Target, a nitroreductase family deazaflavin-dependent oxidoreductase from an Anaerolineales bacterium: MEQQLDEGLKQDRTIDITTIGRTTGAKRRIEIWFFNIDGRIYITGSPGTRGWYANMLANPKITFHLKCTVRGDIPGRAYPVTDTKERQRVLLAIFDELDGDRDLDMWITRSPLVEVDPCMDKVEIC

Starting binder, a 117-residue nanobody (VHH): QVQLQESGGGLVQPGGSLRLSCAASGFTFNILNMRWYRQAPGEEREFVAFISLFDGYTNYADSVKGRFTISRDNGKNTLYLQMNSLKPEDTAVYFCVAKRRGGEKSWGQGTQVTVSS

Computed backbone of the complex, before any changes:
Amino acid sequence: MEQQLDEGLKQDRTIDITTIGRTTGAKRRIEIWFFNIDGRIYITGSPGTRGWYANMLANPKITFHLKCTVRGDIPGRAYPVTDTKERQRVLLAIFDELDGDRDLDMWITRSPLVEVDPCMDKVEIC
Amino acid sequence: QVQLQESGGGLVQPGGSLRLSCAASGFTFNILNMRWYRQAPGEEREFVAFISLFDGYTNYADSVKGRFTISRDNGKNTLYLQMNSLKPEDTAVYFCVAKRRGGEKSWGQGTQVTVSS
């Protein structure tokens, strides 16, 4: 996998992602943020329901579209983070990168949180 | 780099309203949040309002809460500060600030707000 794509996963924040629509199977492309926490890639949103999360639960295949410091498409798979201790660890790290004073307990219990495995070496298997 | 340009300042009577704008240009994808600060003559810069570009979370200084509203126009990279019920103590130069990933802040040049009879 190219070194430039790996640098984009370390440096960028704003990307597009493509998910597969839960009902239609159609590709859905949206702009979103990702968070690189100790080399692992996460996507989250404020508490509540999210279409992108429902799509990932139904079909974990996604595409990262890097578009800021590096441009490129990276296939990946989304894995929901459901363990409360792991959710707390990740959300605390994300909040440390975000300023403000958010309700951590509400985010631990109600926010969507996925880990994305970017299939850098295994593009076809993803 | 991010460039910020404020506008909308001016002279207004107590109890009046103003709307400040801040246009952001350059590499805006890496901006995490935006803020308004103000500085009266002889005073240190003072926090006024905060908005996160991630989730829209907002926060205000106690002295302006309920009177000022921070917002943004997603399609135009523009930050706003709606200032209502203005008081003489609101007189200051108002600065727009953008914080980028990694902690670096970019500051505008400021716009003067004067609240006087």
């Amino acid at each position: 996998m190219e070194q430039q794509l790996d640098e984009g996963l370390k440096q960028d924040r704003t990307i597009d992602i493509t998910t597969i629509g839960r009902t239609t199977g159609a590709k859905r492309r949206i702009e979103i943020w990702f968070f690189n926490i100790d080399g692992r890639i996460y996507i989250t949103g404020s508490p509540g329901t999210r279409g992108w999360y429902a799509n990932m639960l139904a079909n974990p295949k996604i595409t990262f579209h890097l578009k800021c410091t590096v441009r490129g498409d990276i296939p990946g798979r989304a894995y929901p983070v459901t363990d409360t201790k792991e959710r707390q660890r990740v959300l605390l790290a994300i909040f440390d990168e975000l300023d403000g004073d958010r309700d951590l307990d509400m985010w631990i219990t109600r926010s969507p949180l996925v880990e994305v495995d970017p299939c850098m070496d295994k593009v076809e298997i993803c | 780099q991010v460039q910020l340009q404020e506008s909308g300042g001016g002279l207004v009577q107590p109890g009046g309203s103003l709307r400040l704008s801040c246009a952001a240009s350059g590499f805006t994808f890496n901006i995490l949040n935006m803020r308004w600060y103000r500085q009266a003559p002889g005073e240190e810069r003072e926090f006024v309002a905060f908005i996160s570009l991630f989730d829209g979370y907002t926060n205000y200084a106690d002295s302006v809460k309920g009177r000022f509203t921070i917002s943004r126009d997603n399609g135009k990279n523009t930050l706003y500060l709606q200032m209502n019920s203005l008081k003489p103590e609101d007189t200051a130069v108002y600065f727009c600030v953008a914080k980028r990933r990694g902690g670096e802040k970019s500051w505008g040049q400021g716009t003067q707000v004067t609240v006087s009879s």

The site had a hydrophobic patch, formed by target Trp33, Phe35, Thr44, Leu98 and Trp107, beside a charged loop running from Asp99 to Arg102. The binder's CDR2 met both, while CDR1 and CDR3 also engaged target Asp99, and CDR3 reached the target's Lys10–Arg13 stretch.

Numbering is sequential along each chain and follows no antibody scheme. All structures and outcomes here were computed, and none was confirmed by experiment.

## Step 1: L53P, F54Y

In CDR2, Leu53 rested against target Trp33, and Phe54 spanned the hydrophobic patch. Replacing both was predicted to destabilize the complex severely. No reliable pose emerged. Proline may have distorted the loop, or tyrosine's hydroxyl may have fitted poorly among nonpolar side chains.

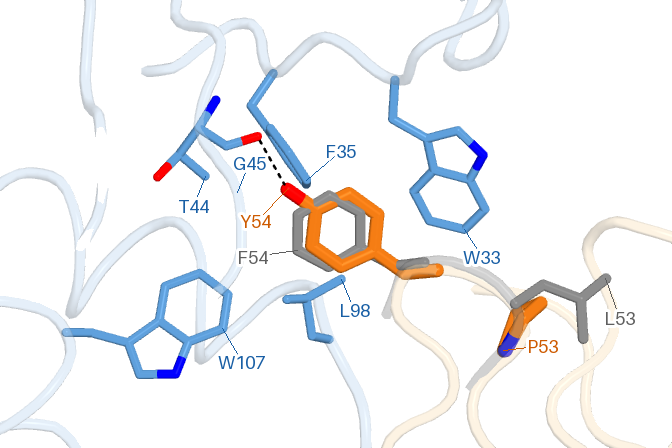
F54Y and L53P near target Trp33, Phe35 and Trp107, with old side chains gray, new ones orange and target residues blue. These views use one predicted model apiece and draw its polar contacts as dashes; the text follows the consensus of the predictions, so the two can differ.

## Step 2: S52R, F54I

Binder Ser52 hydrogen-bonded to target Arg102, close to where Phe54 covered the patch. This pair was predicted to be very harmful, and the binder's placement became uncertain. The new arginine could have repelled Arg102, while branched isoleucine lacked the flat face of a ring.

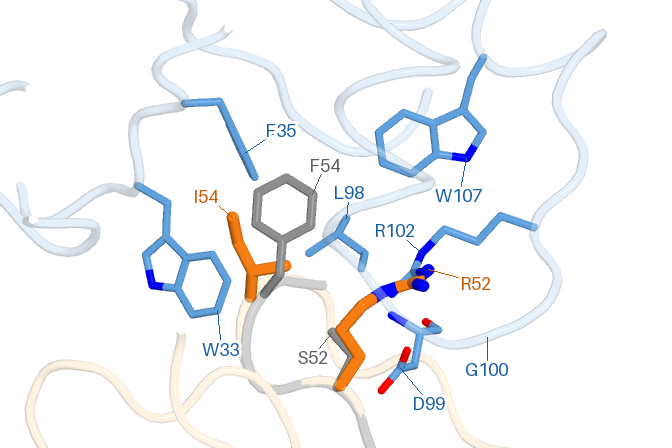
F54I and S52R, overlaid on the earlier design's pose, with target Trp33, Asp99 and Arg102.

## Step 3: T28V, F29S, S52D

In CDR1, Thr28 had no steady partner and Phe29 touched target Cys68; in CDR2, Ser52 bonded to target Arg102. The prediction was a large destabilization. Val28 stayed free, the Ser29 backbone bonded to target Thr14, and Asp52 formed a salt bridge with Arg102, but binder Leu53 lost target Trp33. A shift in CDR2 may have outweighed the new bonds, though no single substitution could be blamed.

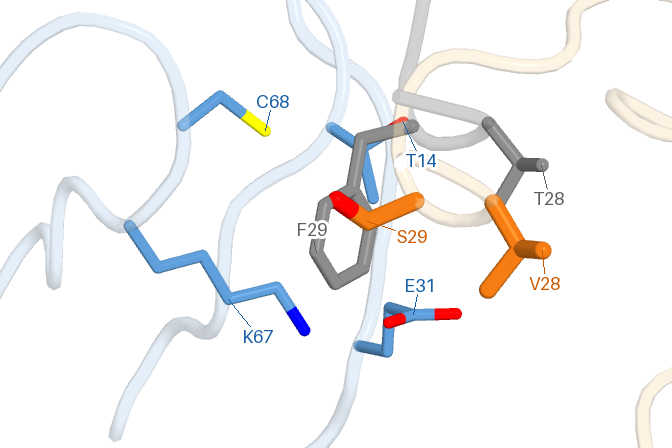
F29S and T28V beside target Thr14, Lys67 and Cys68.

## Step 4: D55W

Asp55 in CDR2 formed a salt bridge with target Arg102. Tryptophan here was predicted to be very harmful by itself. There was no trustworthy pose to inspect, but removing the charge partner of Arg102 and adding a bulky ring were both plausible causes.

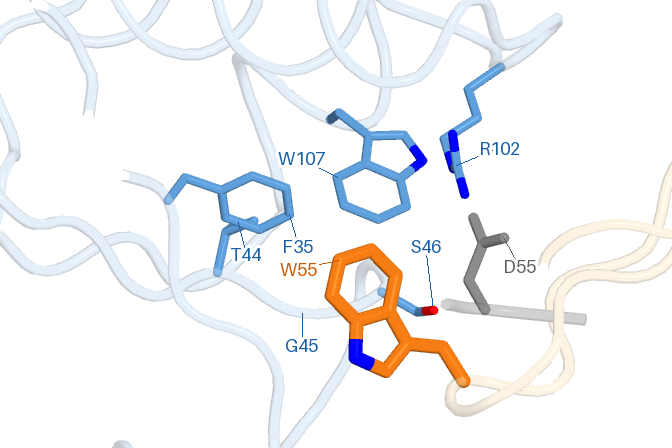
D55W with target Ser46, Arg102 and Trp107.

## Step 5: R101K

Arg101 in CDR3 hydrogen-bonded to the backbone of target Lys10 and Gln11 and lay against the like-charged Arg13. Lysine was predicted to stabilize the complex, giving a new best design so far. It kept the bond to Lys10 and packed along target Gln11, Asp12 and Arg13. Its positive charge was still near Arg13, so a better fit of the slimmer side chain seemed likelier than relief of repulsion.

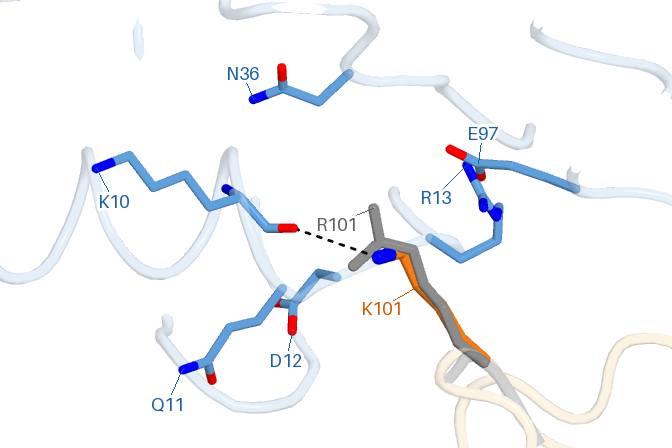
R101K alongside target Lys10, Gln11, Asp12 and Arg13.

## Step 6: F29S, L53I, K101P

Binder Phe29 touched target Cys68, Leu53 touched target Trp33, and Lys101 lined the Lys10–Arg13 stretch. Together the substitutions were predicted to be harmless but no real gain, and were not kept. Ser29 and Ile53 retained the old partners. Pro101 touched only Arg13, and binder Asn30 gained a hydrogen bond to target Asp12. That bond and the reduced repulsion may have offset the lost lysine contacts.

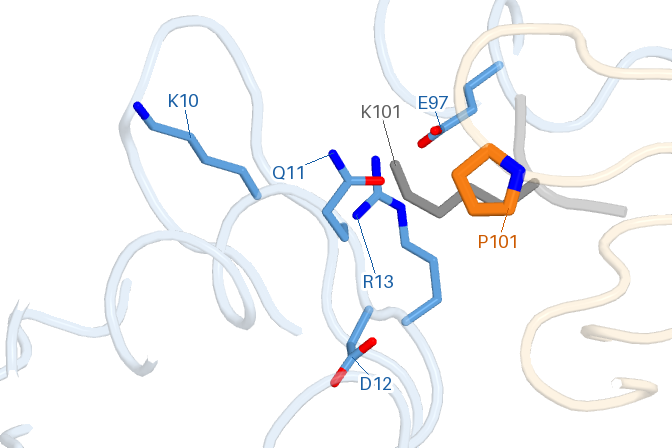
K101P near target Gln11, Arg13 and Glu97.

## Step 7: E104R, K105E

Neither Glu104 nor Lys105 in CDR3 had a lasting contact with the target. Reversing their charges left predicted stability essentially unchanged, and the best design so far stood. The binder's Phe29 backbone gained a bond to target Thr14, but both new side chains stayed off the interface, which probably explained the indifference.

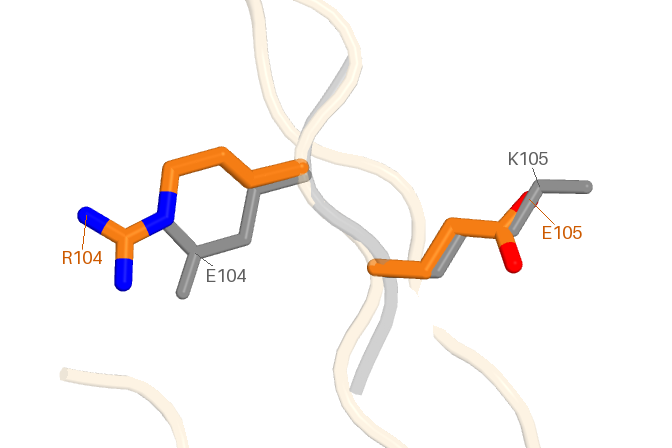
E104R and K105E, with no target residue near enough to draw.

## Step 8: F54I, D55W

These substitutions replaced the binder's Phe54 ring on the hydrophobic patch and its Asp55 salt bridge to target Arg102. They were predicted to destabilize the complex greatly, leaving no dependable pose. D55W had been very damaging alone, so this step said little about isoleucine itself.

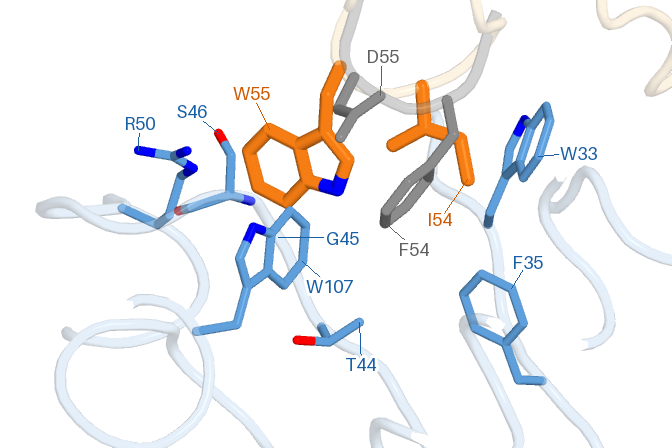
F54I and D55W, overlaid on the earlier design's pose, with target Trp33, Phe35 and Trp107.

## Step 9: I31T, F50D

Ile31 in CDR1 grazed target Trp33, and Phe50 in CDR2 lay against target Asp99. The pair was predicted to be harmful. Thr31 still grazed Trp33, but Asp50 put a negative charge beside Asp99. Binder Asn33 lost its bond to Asp99, Leu53 left Trp33, and Lys101 lost its bond to target Lys10. Repulsion between the aspartates probably unsettled the interface, despite new CDR1 contacts with target Thr14 and Lys67.

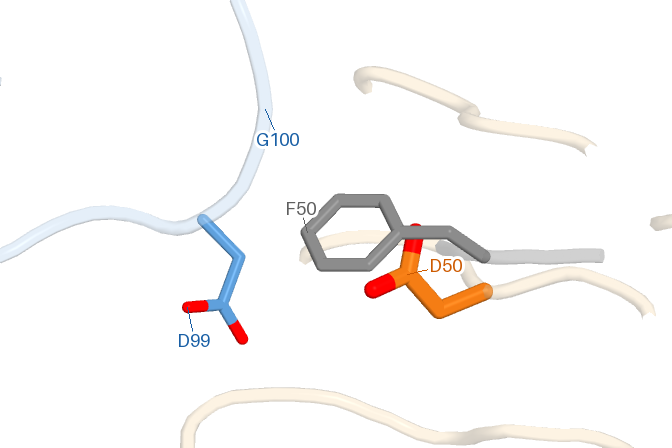
F50D next to target Asp99 and Gly100.

## Step 10: F29S, Y57S

Binder Phe29 touched target Cys68, while Tyr57 in CDR2 covered target Gly100, Asp101 and Arg102 and bonded to the Asp101 backbone. The two serines were predicted to be helpful and were carried forward with R101K.

Ser57 hydrogen-bonded to Arg102, and the backbones of binder Ser29 and Ile31 bonded to target Arg13. Binder Phe50 gained target Gly100, while Lys101 lost both its bond to target Lys10 and its charge conflict with Arg13. Smaller side chains may have let the loops settle closer, although neither substitution was tested alone.

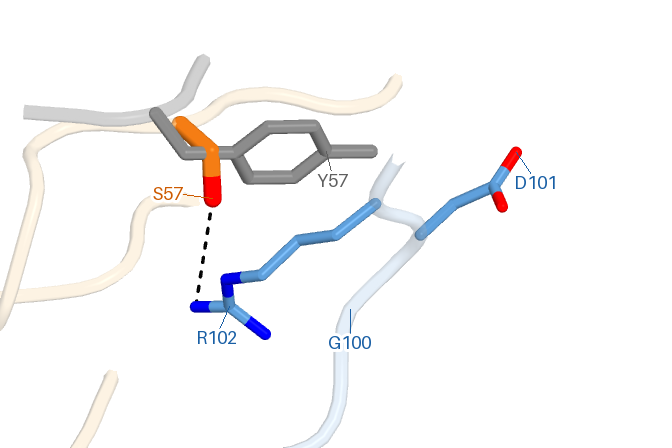
Y57S with target Gly100, Asp101 and Arg102.

## Step 11: T28E, N30S, K105E

In CDR1, Thr28 brushed target Arg13, and Asn30 bonded to the backbone of target Gln11 and Arg13; Lys105 in CDR3 had no steady partner. The combination was predicted to stabilize the complex and became the best design so far. Glu28 and Ser30 only brushed Arg13, and Glu105 remained free, so the contacts did not explain the gain. A more negative binder may have suited the nearby target Lys10 and Arg13.

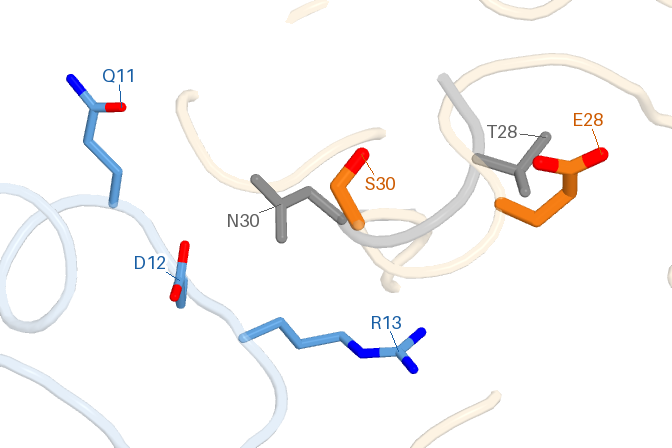
N30S and T28E near target Gln11, Asp12 and Arg13.

## Step 12: F54I, D55E, S57I

Binder Phe54 occupied the patch, while Asp55 and Ser57 both held target Arg102. Changing all three was predicted to be very harmful, and the pose could not be resolved. Losing the ring, lengthening the acid and removing the serine hydroxyl could each have contributed.

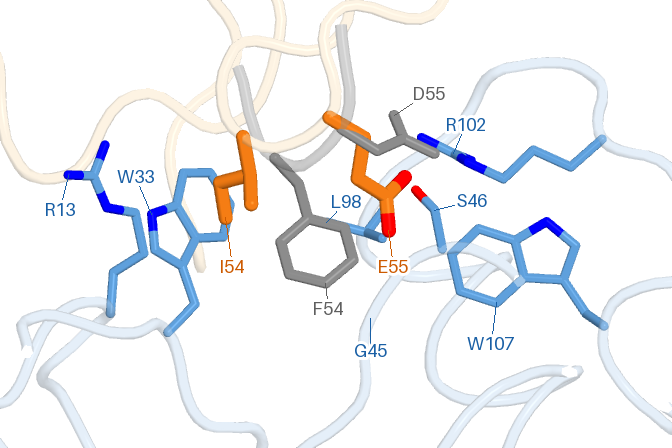
F54I and D55E, overlaid on the earlier design's pose, with target Trp33, Arg102 and Trp107.

## Step 13: L53F, D55E, S57R

Binder Leu53 leaned on target Trp33, with Asp55 and Ser57 bonded to target Arg102. Strong destabilization was predicted even though Phe54 remained. Without a credible pose the cause stayed open, but Arg57 may have repelled Arg102, and three larger side chains may have crowded CDR2.

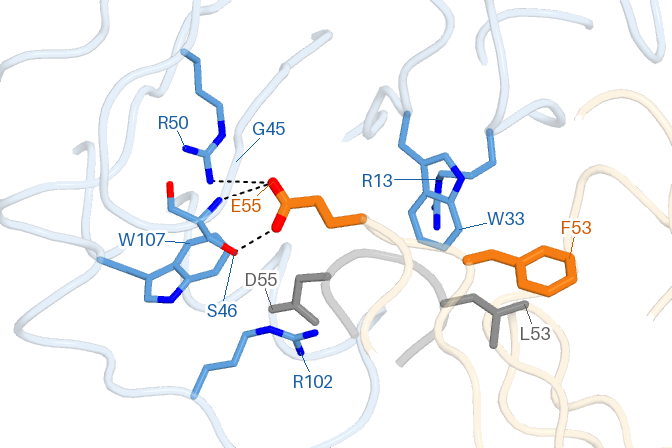
D55E and L53F near target Trp33, Ser46 and Arg102.

## Step 14: F54L

Binder Phe54 contacted target Trp33, Phe35, Thr44, Leu98 and Trp107. Leucine alone was predicted to destabilize the complex sharply, and no convincing arrangement was found. Hydrophobicity was apparently insufficient: this aromatic patch seemed to need the reach and flat shape of a phenyl ring.

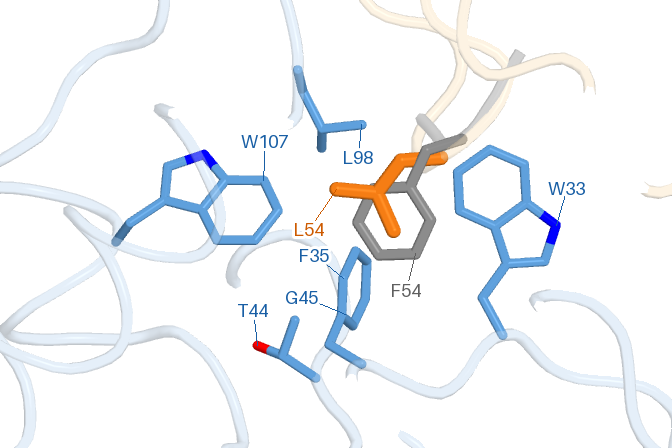
F54L among target Trp33, Phe35, Leu98 and Trp107.

## Step 15: N33L, F54W

Asn33 in CDR1 hydrogen-bonded to target Asp99 and the Leu98 backbone, and binder Phe54 sat in the patch. These substitutions were predicted to be very harmful, with the binding geometry left uncertain. A leucine side chain could not make those bonds, and tryptophan may have been too large, but the effects could not be separated.

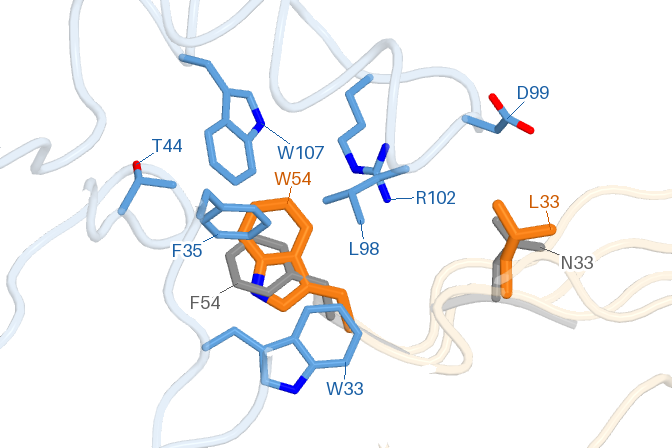
F54W and N33L with target Trp33, Leu98, Asp99 and Trp107.

## The final design

The best design overall came from step 11 and carried T28E, F29S, N30S, Y57S, R101K and K105E. Its interface was modelled with confidence, and its complex was predicted to be far more stable than the starting one.

Final sequence: QVQLQESGGGLVQPGGSLRLSCAASGFESSILNMRWYRQAPGEEREFVAFISLFDGSTNYADSVKGRFTISRDNGKNTLYLQMNSLKPEDTAVYFCVAKRKGGEESWGQGTQVTVSS

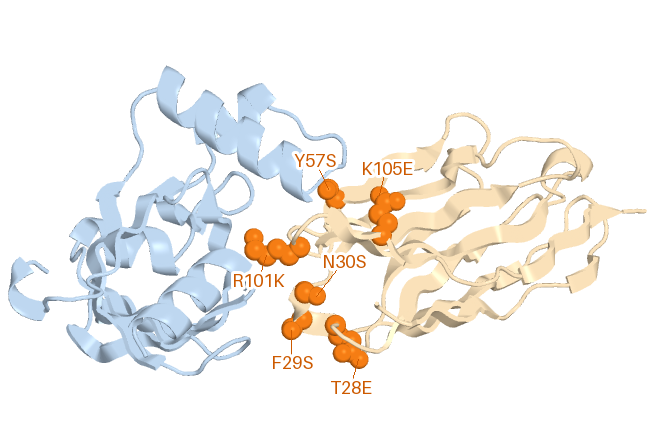
The whole final complex, with the target pale blue, the binder pale orange and side chains that differ from the start as orange spheres.

## What this target wants

The predictions favored phenylalanine at binder position 54 for the hydrophobic patch, and aspartate at 55 paired with target Arg102. Every variant that replaced either fared far worse, though only F54L and D55W were tested alone. Small hydrogen-bonding serines at 52 and 57 completed the hold on Arg102, and an aliphatic residue at 53 covered target Trp33. Around target Asp99, the favored binder offered Phe50 for packing, Asn33 for hydrogen bonding and Lys99 for a salt bridge.

There was more freedom near target Arg13, where the predictions favored lysine at binder position 101 and, as parts of combined changes, serines at 29 and 30 and glutamate at 28. They argued against reshaping binder positions 54 and 55. Less directly, they also disfavored an acid facing target Asp99, an arginine facing target Arg102, and proline or extra bulk in CDR2.